Substitutions in a minibinder against ribosomal protein uS5

Target, small ribosomal subunit protein uS5 from Picosynechococcus sp.: MAKRRKSSKNKEKETNWQERVIQIRRVSKVVKGGKKLSFRAIVVIGNETGKVGVGVGKAGDVIGAVRKGVSDAKKHVVDVPLTKTNTITHRINGVAGGAKVMMRPAAPGTGVIAGGAVRTVLELAGVKNILAKQLGSSSPLNNARATVDALGNLRSFSSVAQERGVSIERIYA

Starting binder, 66 residues: ETAASVLRAMKRLLEEEMARQEEESGVGPDEDDEDVAEPAVLAEFNRLLKRLLRREREEAAEALDQ

Computed backbone of the complex, before any changes:
């Protein structure tokens, strides 16, 4: 009896990742022989359980740009140490280019209080209670990158213990 | 529903939006660095993108299961 597999499949693993395009721009380049159109897509990916990344893709068609953006984002995934109440551990800032993002923990039920690109990154990271504010440039790309920068620099009890070589029960920050 | 059919729907959505923008504004393809779609159209694009990528993963898993 050959394989009878089939069953419900293991597609559940793939539904953990979500991808969202926050900007698609048309980019024109004058070359010999006329004008060459390309597209630039800014993509956020995340699994809503503490992993998130931002990527940029460029291609001759929009779908190709998005696919490259997803691939690029996977190279820049950070781990976010989420608390039991789906927020961050402490107040932190992130920067990228001219963008600066400040974020701080919030109580359960608060929701994600953040603008545009910042909110998208936080939602896909799995943050459900947070306050964030854009303090600099309004660039969607740089604000998304600043948000990931902040999230990637968050410290967890586990992370601090590994860095200092102490047991986790001695870490209260 | 196949990944190819979702992809065709996504391409149609964007082509229609870009054509509409050129018709309404008179702005041609010679402009540099402009957004392709209004926020509402981008939201629909993202919904279709989620379906596309899910279908692609499902189809890849089915092929591997053979």
């Amino acid at each position: 009896m050959a394989k009878r597999r089939k069953s419900s499949k293991n597609k559940e693993k793939e539904t953990n990742w979500q991808e969202r395009v926050i900007q698609i721009r048309r980019v024109s380049k004058v070359v010999k022989g006329g004008k060459k159109l390309s597209f630039r897509a800014i993509v956020v990916i995340g699994n809503e359980t503490g992993k998130v990344g931002v990527g940029v893709g460029k291609a001759g068609d929009v779908i190709g740009a998005v696919r490259k953006g997803v691939s690029d984002a996977k190279k820049h995934v950070v781990d976010v140490p989420l608390t039991k109440t789906n927020t961050i551990t402490h107040r932190i800032n992130g920067v990228a280019g001219g963008a600066k993002v400040m974020m701080r923990p919030a109580a359960p039920g608060t929701g994600v209080i953040a603008g545009g690109a910042v909110r998208t990154v936080l939602e896909l990271a799995g943050v459900k209670n947070i306050l964030a504010k854009q303090l600099g440039s309004s660039s969607p790309l740089n604000n998304a990158r600043a948000t990931v920068d902040a999230l990637g620099n968050l410290r967890s009890f586990s992370s601090v213990a590994q860095e200092r070589g102490v047991s986790i029960e001695r870490i209260y920050a | 529903e196949t990944a190819a059919s979702v992809l065709r729907a996504m391409k149609r959505l964007l082509e229609e939006e870009m054509a509409r923008q050129e018709e309404e504004s008179g702005v041609g393809p010679d402009e540099d660095d402009e957004d392709v779609a209004e926020p509402a159209v981008l939201a629909e694009f993202n919904r279709l993108l989620k379906r596309l990528l899910r279908r692609e993963r499902e189809e890849a898993a089915e092929a591997l299961d053979q």

The site combines target strands, bearing Val21, Ile24 and Phe39 among charged residues such as Glu19 and Arg26, with a helical face formed by Val62, Ile63, Val66 and Arg67. The binder has two helices joined by loops and a short strand. All structures and outcomes here are inferred from computational predictions of the interface, not measured. Each candidate is made from the running best, initially the starting binder.

The first candidate combines Pro29→Glu, at a loop residue that grazes target Arg26, with Asp65→Gln, at a second-helix residue without lasting target contact. As a result, predicted affinity holds, and neither is kept. Neither new residue engages the target, although binder Asp35 gains a salt bridge to target Arg25.

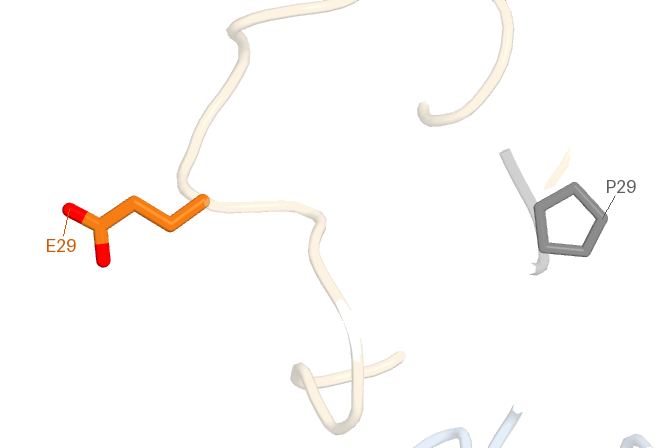
Pro29→Glu with the old binder laid onto the new pose, old side chain gray and new orange; target residues, blue elsewhere, are too distant to draw. These views use one predicted model apiece and draw its polar contacts as dashes; a bond that most other predictions lack is treated as absent in the text.

Asp32→Ile alters a loop residue with no stable partner, and Asn46→Asp a second-helix residue that rests against target Arg20 and Val21 and hydrogen-bonds to the latter's backbone. When both enter the running best, predicted binding is greatly weakened, and they are dropped. No reliable pose emerges. Aspartate cannot donate a side-chain hydrogen bond, a plausible cause, though the substitutions are not separated.

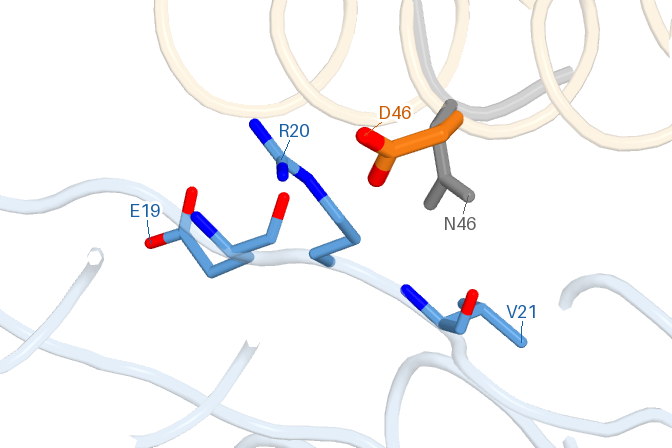
Asn46→Asp, laid onto the earlier pose, with target Glu19, Arg20 and Val21.

Asp32→Gln and Asn46→Leu replace the same free loop residue and hydrogen-bonding amide. Placed in the running best, they shift modelled binding very unfavorably and are discarded. The pose is again uncertain. Leucine also lacks a side-chain donor, so both results suggest a need for Asn46, without excluding a role for binder Asp32.

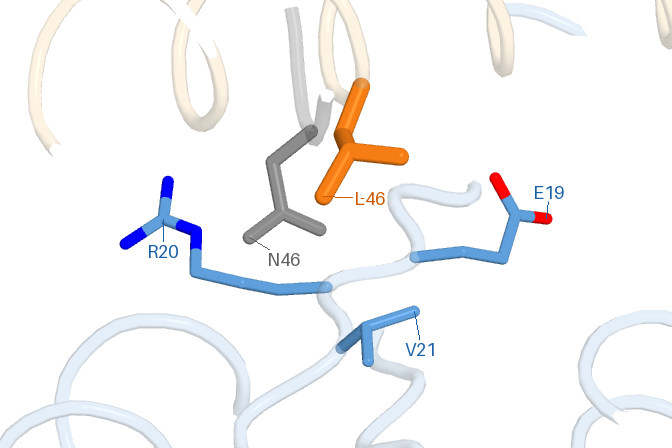
Asn46→Leu, laid onto the earlier pose, with target Glu19, Arg20 and Val21.

Phe45→Tyr adds a hydroxyl to a second-helix ring lying against target Ile24, Val62, Ile63 and Val66. The prediction is essentially no change in binding, so phenylalanine stays. Tyrosine retains only the Ile24 contact, and binder Met10 leaves target Ile63. The contacts do not explain why this costs so little.

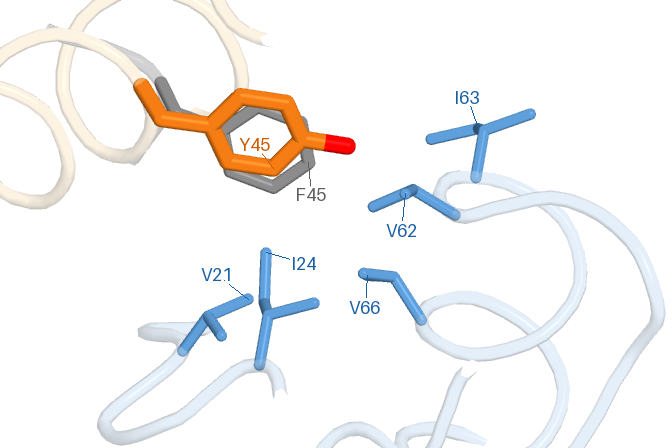
Phe45→Tyr with target Val21, Ile24, Val62, Ile63 and Val66.

Arg54→Lys changes a second-helix residue that makes no persistent target contact. It is expected to leave the binder binding about as tightly, and is not adopted. Lysine keeps the charge and likewise finds no partner. Binder Arg57 loses its salt bridge to target Glu19, apparently at little cost.

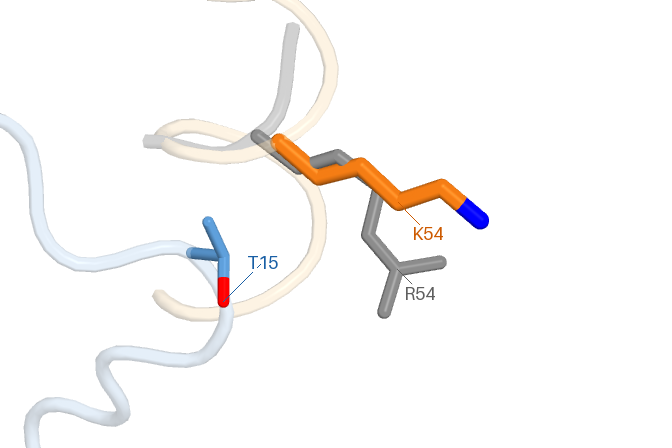
Arg54→Lys with target Thr15.

Leu52→Tyr replaces a second-helix residue that only brushes target Arg67. With this substitution, computed affinity stays about level, and the running best stands. Tyrosine hydrogen-bonds to that arginine, perhaps gaining little over the bonds both could make with water.

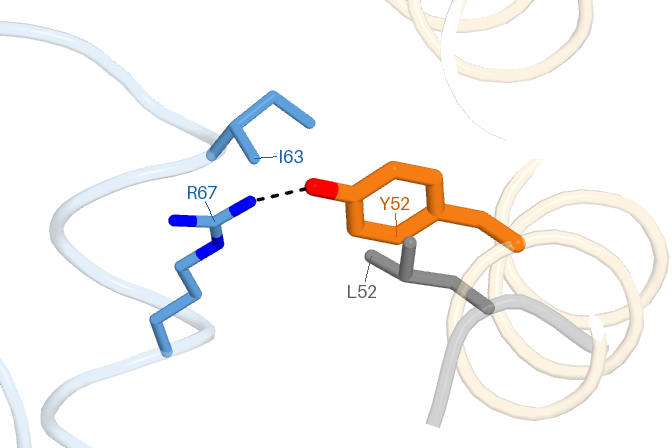
Leu52→Tyr with target Ile63 and Arg67.

Met18→Phe changes a first-helix residue that leans on target Phe39. When it is introduced, predicted binding is greatly improved, and this candidate becomes the running best. The ring reaches target Ile24 and Arg26 as well as Phe39, probably filling the space between them better than flexible methionine. Binder Leu14, Glu31 and Asp32 gain contacts with target Ile24, Lys35 and Lys29, respectively, while binder Arg57 loses its salt bridge.

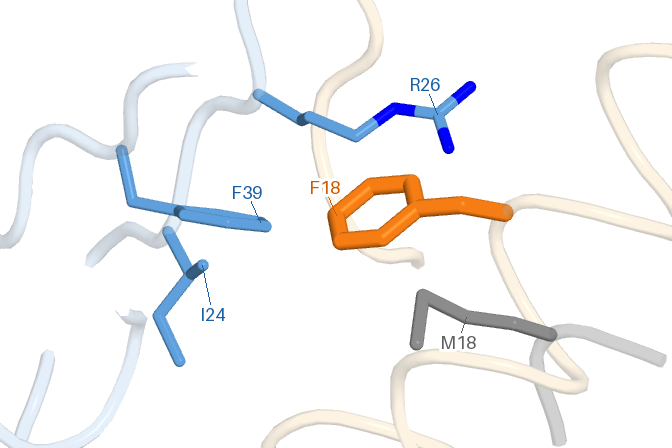
Met18→Phe with target Ile24, Arg26 and Phe39.

Leu14→Met alters a first-helix contact with target Ile24 and Val62, while Asp33→Ser alters a strand residue whose backbone pairs with target Ser28. Together they shift modelled binding favorably, and both are carried forward. Each keeps its partners, and binder Leu49 moves from target Val66 to Glu19. Methionine may fit the hydrophobic surface more closely, but neither substitution can be credited alone.

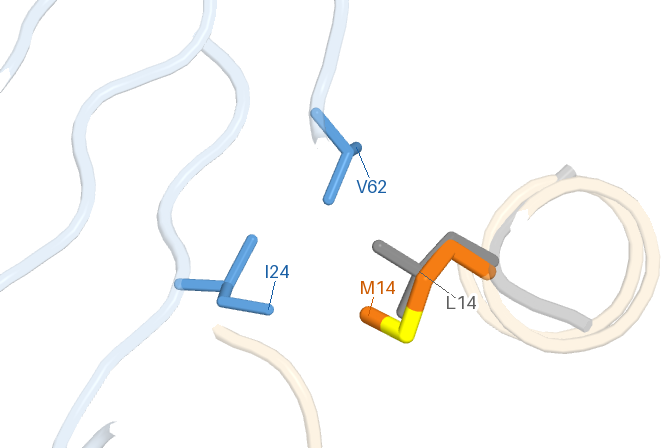
Leu14→Met with target Ile24 and Val62.

Ala37→Trp enlarges a loop residue whose backbone hydrogen-bonds to that of target Ile24. The prediction is sharply reduced binding, so alanine remains. Tryptophan lies against Ile24 without the backbone bond, and the pose shifts. Binder Met14 and Phe18 both lose target Ile24, suggesting that the bulky indole crowds them out.

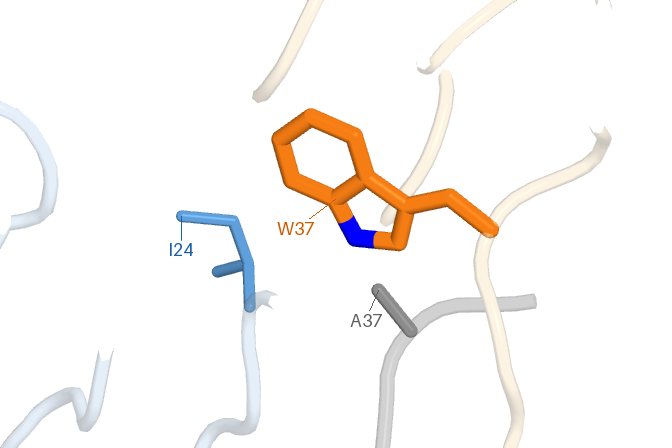
Ala37→Trp with target Ile24.

Phe18→Ala removes the ring touching target Ile24, Arg26 and Phe39, and Leu53→Phe enlarges a second-helix contact with target Glu19. The binder is expected to bind far less tightly, and the pair is rejected. Ala18 scarcely reaches target Arg26, Phe53 adds target Val70, and loop contacts with target Lys29 and Lys35 lapse. Given the earlier gain from Phe18, its removal is the likelier cause.

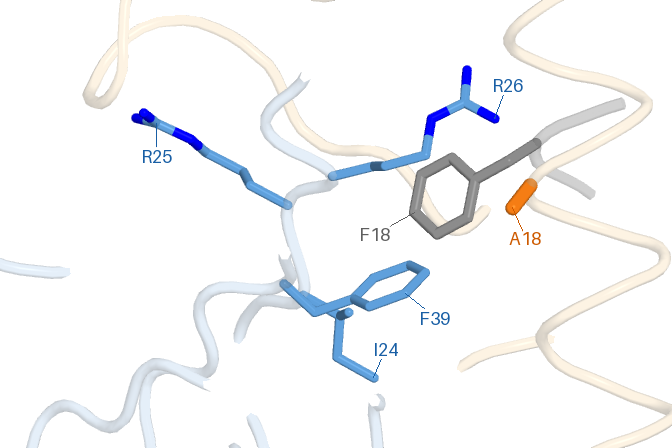
Phe18→Ala with target Ile24, Arg25, Arg26 and Phe39.

Asp35→Phe replaces a strand residue joined to target Arg26 by a backbone hydrogen bond and a salt bridge. It comes with Phe45→Tyr, at a ring now touching target Val21, Ile24, Val62, Ile63 and Val66. As a result, predicted affinity increases, and both join the running best. Phe35 keeps only the backbone bond, and binder Glu34 settles against target Arg25. Tyr45 retains every partner except Ile63, which binder Met10 and Lys11 also lose. Tyrosine alone was neutral in an earlier background, hinting at Phe35 or the combination, but the contacts offer no clear explanation.

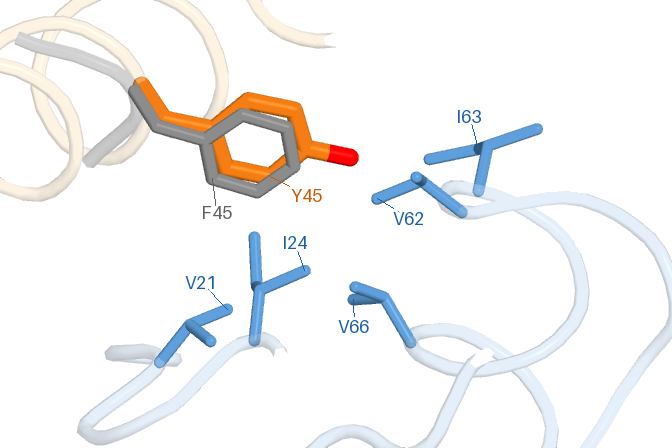
Phe45→Tyr with target Val21, Ile24, Val62, Ile63 and Val66.

Asp32→Ser changes a residue now touching target Lys29 and bonded to the Val30 backbone, while Ala37→Trp again changes the backbone partner of target Ile24. When both are introduced, computed binding is much weakened, and neither is retained. Ser32 keeps only the Val30 bond. Trp37 contacts target Ile24 and Val62 and this time preserves its backbone bond, yet binder Met14 and Phe18 again lose Ile24. Crowding therefore fits both tryptophan candidates better than a broken bond does.

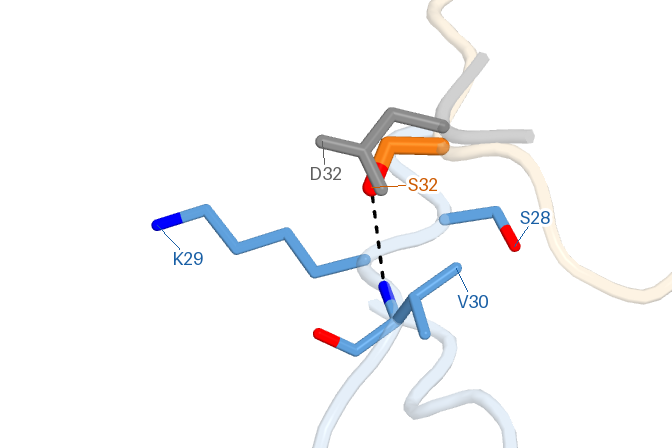
Asp32→Ser with target Ser28, Lys29 and Val30.

Leu52→Tyr recurs, with the leucine now skimming target Ile63 and Arg67. Placed in the running best, it leaves predicted binding about where it was and is set aside. The hydrogen bond to target Arg67 forms again without evident benefit, while binder Leu49 loses target Glu19.

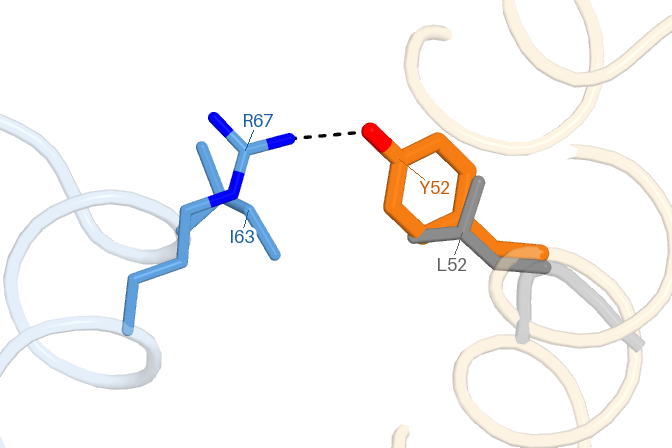
Leu52→Tyr with target Ile63 and Arg67.

Phe18→Leu puts a smaller hydrophobic group in place of the ring spanning target Ile24, Arg26 and Phe39. The prediction is reduced binding, so phenylalanine is kept. Leucine holds Arg26 and Phe39 but misses Ile24, as methionine and alanine did, which suggests that reaching Ile24 is part of the ring's value.

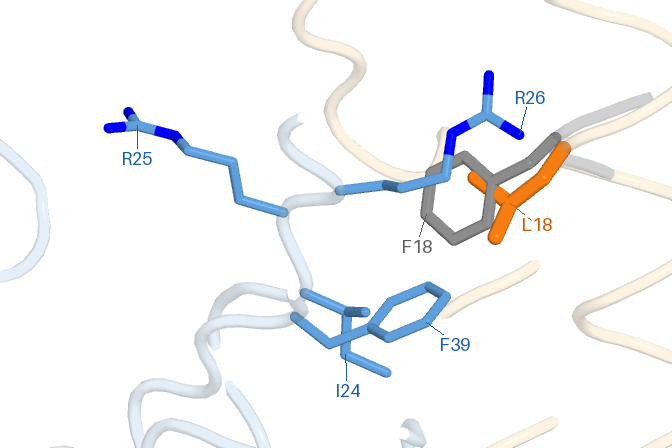
Phe18→Leu with target Ile24, Arg25, Arg26 and Phe39.

Tyr45→Asn removes the ring covering target Val21, Ile24, Val62 and Val66, and Glu56→Ala removes a second-helix salt bridge to target Arg67. The binder is expected to bind less tightly, and both are dropped. Asn45 only grazes target Val21 and Ile24, and Ala56 has no lasting partner. Lost hydrophobic burial, lost charge pairing or both could be responsible.

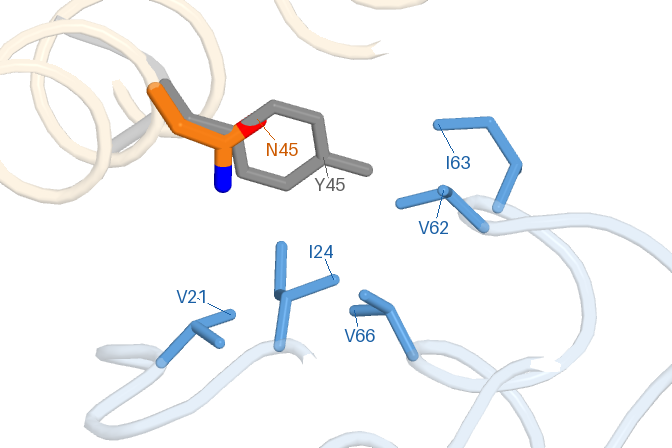
Tyr45→Asn with target Val21, Ile24, Val62, Ile63 and Val66.

Glu31→Asp in the loop and Ser33→Asp in the strand change residues whose backbones bond to target Lys35 and Ser28, respectively. Following these substitutions, modelled affinity holds, and the running best is unchanged. Both bonds persist, and Asp33 adds salt bridges to target Arg26 and Lys35 and a further hydrogen bond to Ser28. The cost of shedding water may offset these polar gains.

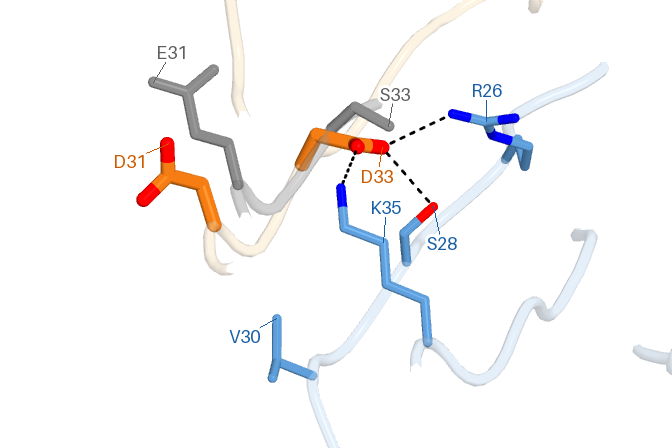
Ser33→Asp and Glu31→Asp with target Arg26, Ser28, Val30 and Lys35.

The best design overall carries Leu14→Met, Met18→Phe, Asp33→Ser, Asp35→Phe and Phe45→Tyr. Its interface is confidently modelled, and it is predicted to bind far better than the starting binder.

Final binder: ETAASVLRAMKRLMEEEFARQEEESGVGPDEDSEFVAEPAVLAEYNRLLKRLLRREREEAAEALDQ

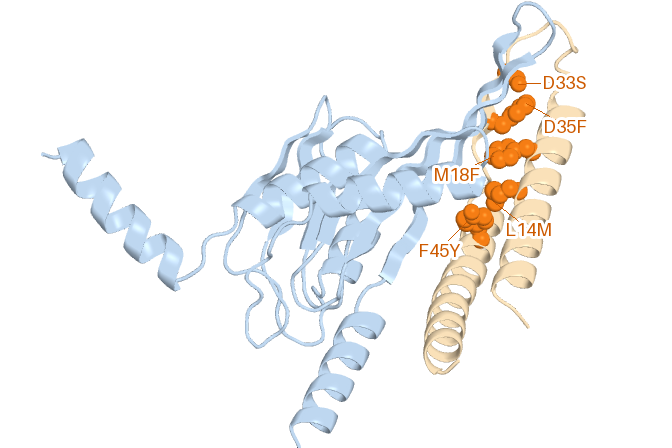
The whole final complex, target pale blue and binder pale orange, with side chains that differ from the start as orange spheres.

Against this target, the predictions favor a binder that surrounds target Ile24 with well-fitted hydrophobic side chains. The clearest preference is for phenylalanine at binder position 18, bridging target Ile24, Arg26 and Phe39. Met14 and Leu42 share that surface, as does position 45, where phenylalanine or tyrosine serves. Binder positions 33, 35 and 37 pair with the target strand through their backbones, and alanine suits position 37. Asn46, with its bond to the target backbone, appears worth preserving, as may Glu56, although each was changed only alongside another residue.

The predictions disfavor tryptophan at binder position 37 and smaller, nonaromatic side chains at 18 and possibly 45. Extra polar contacts from positions 33 and 52, and the substitutions tried at peripheral positions 29, 54 and 65, bring no appreciable predicted gain.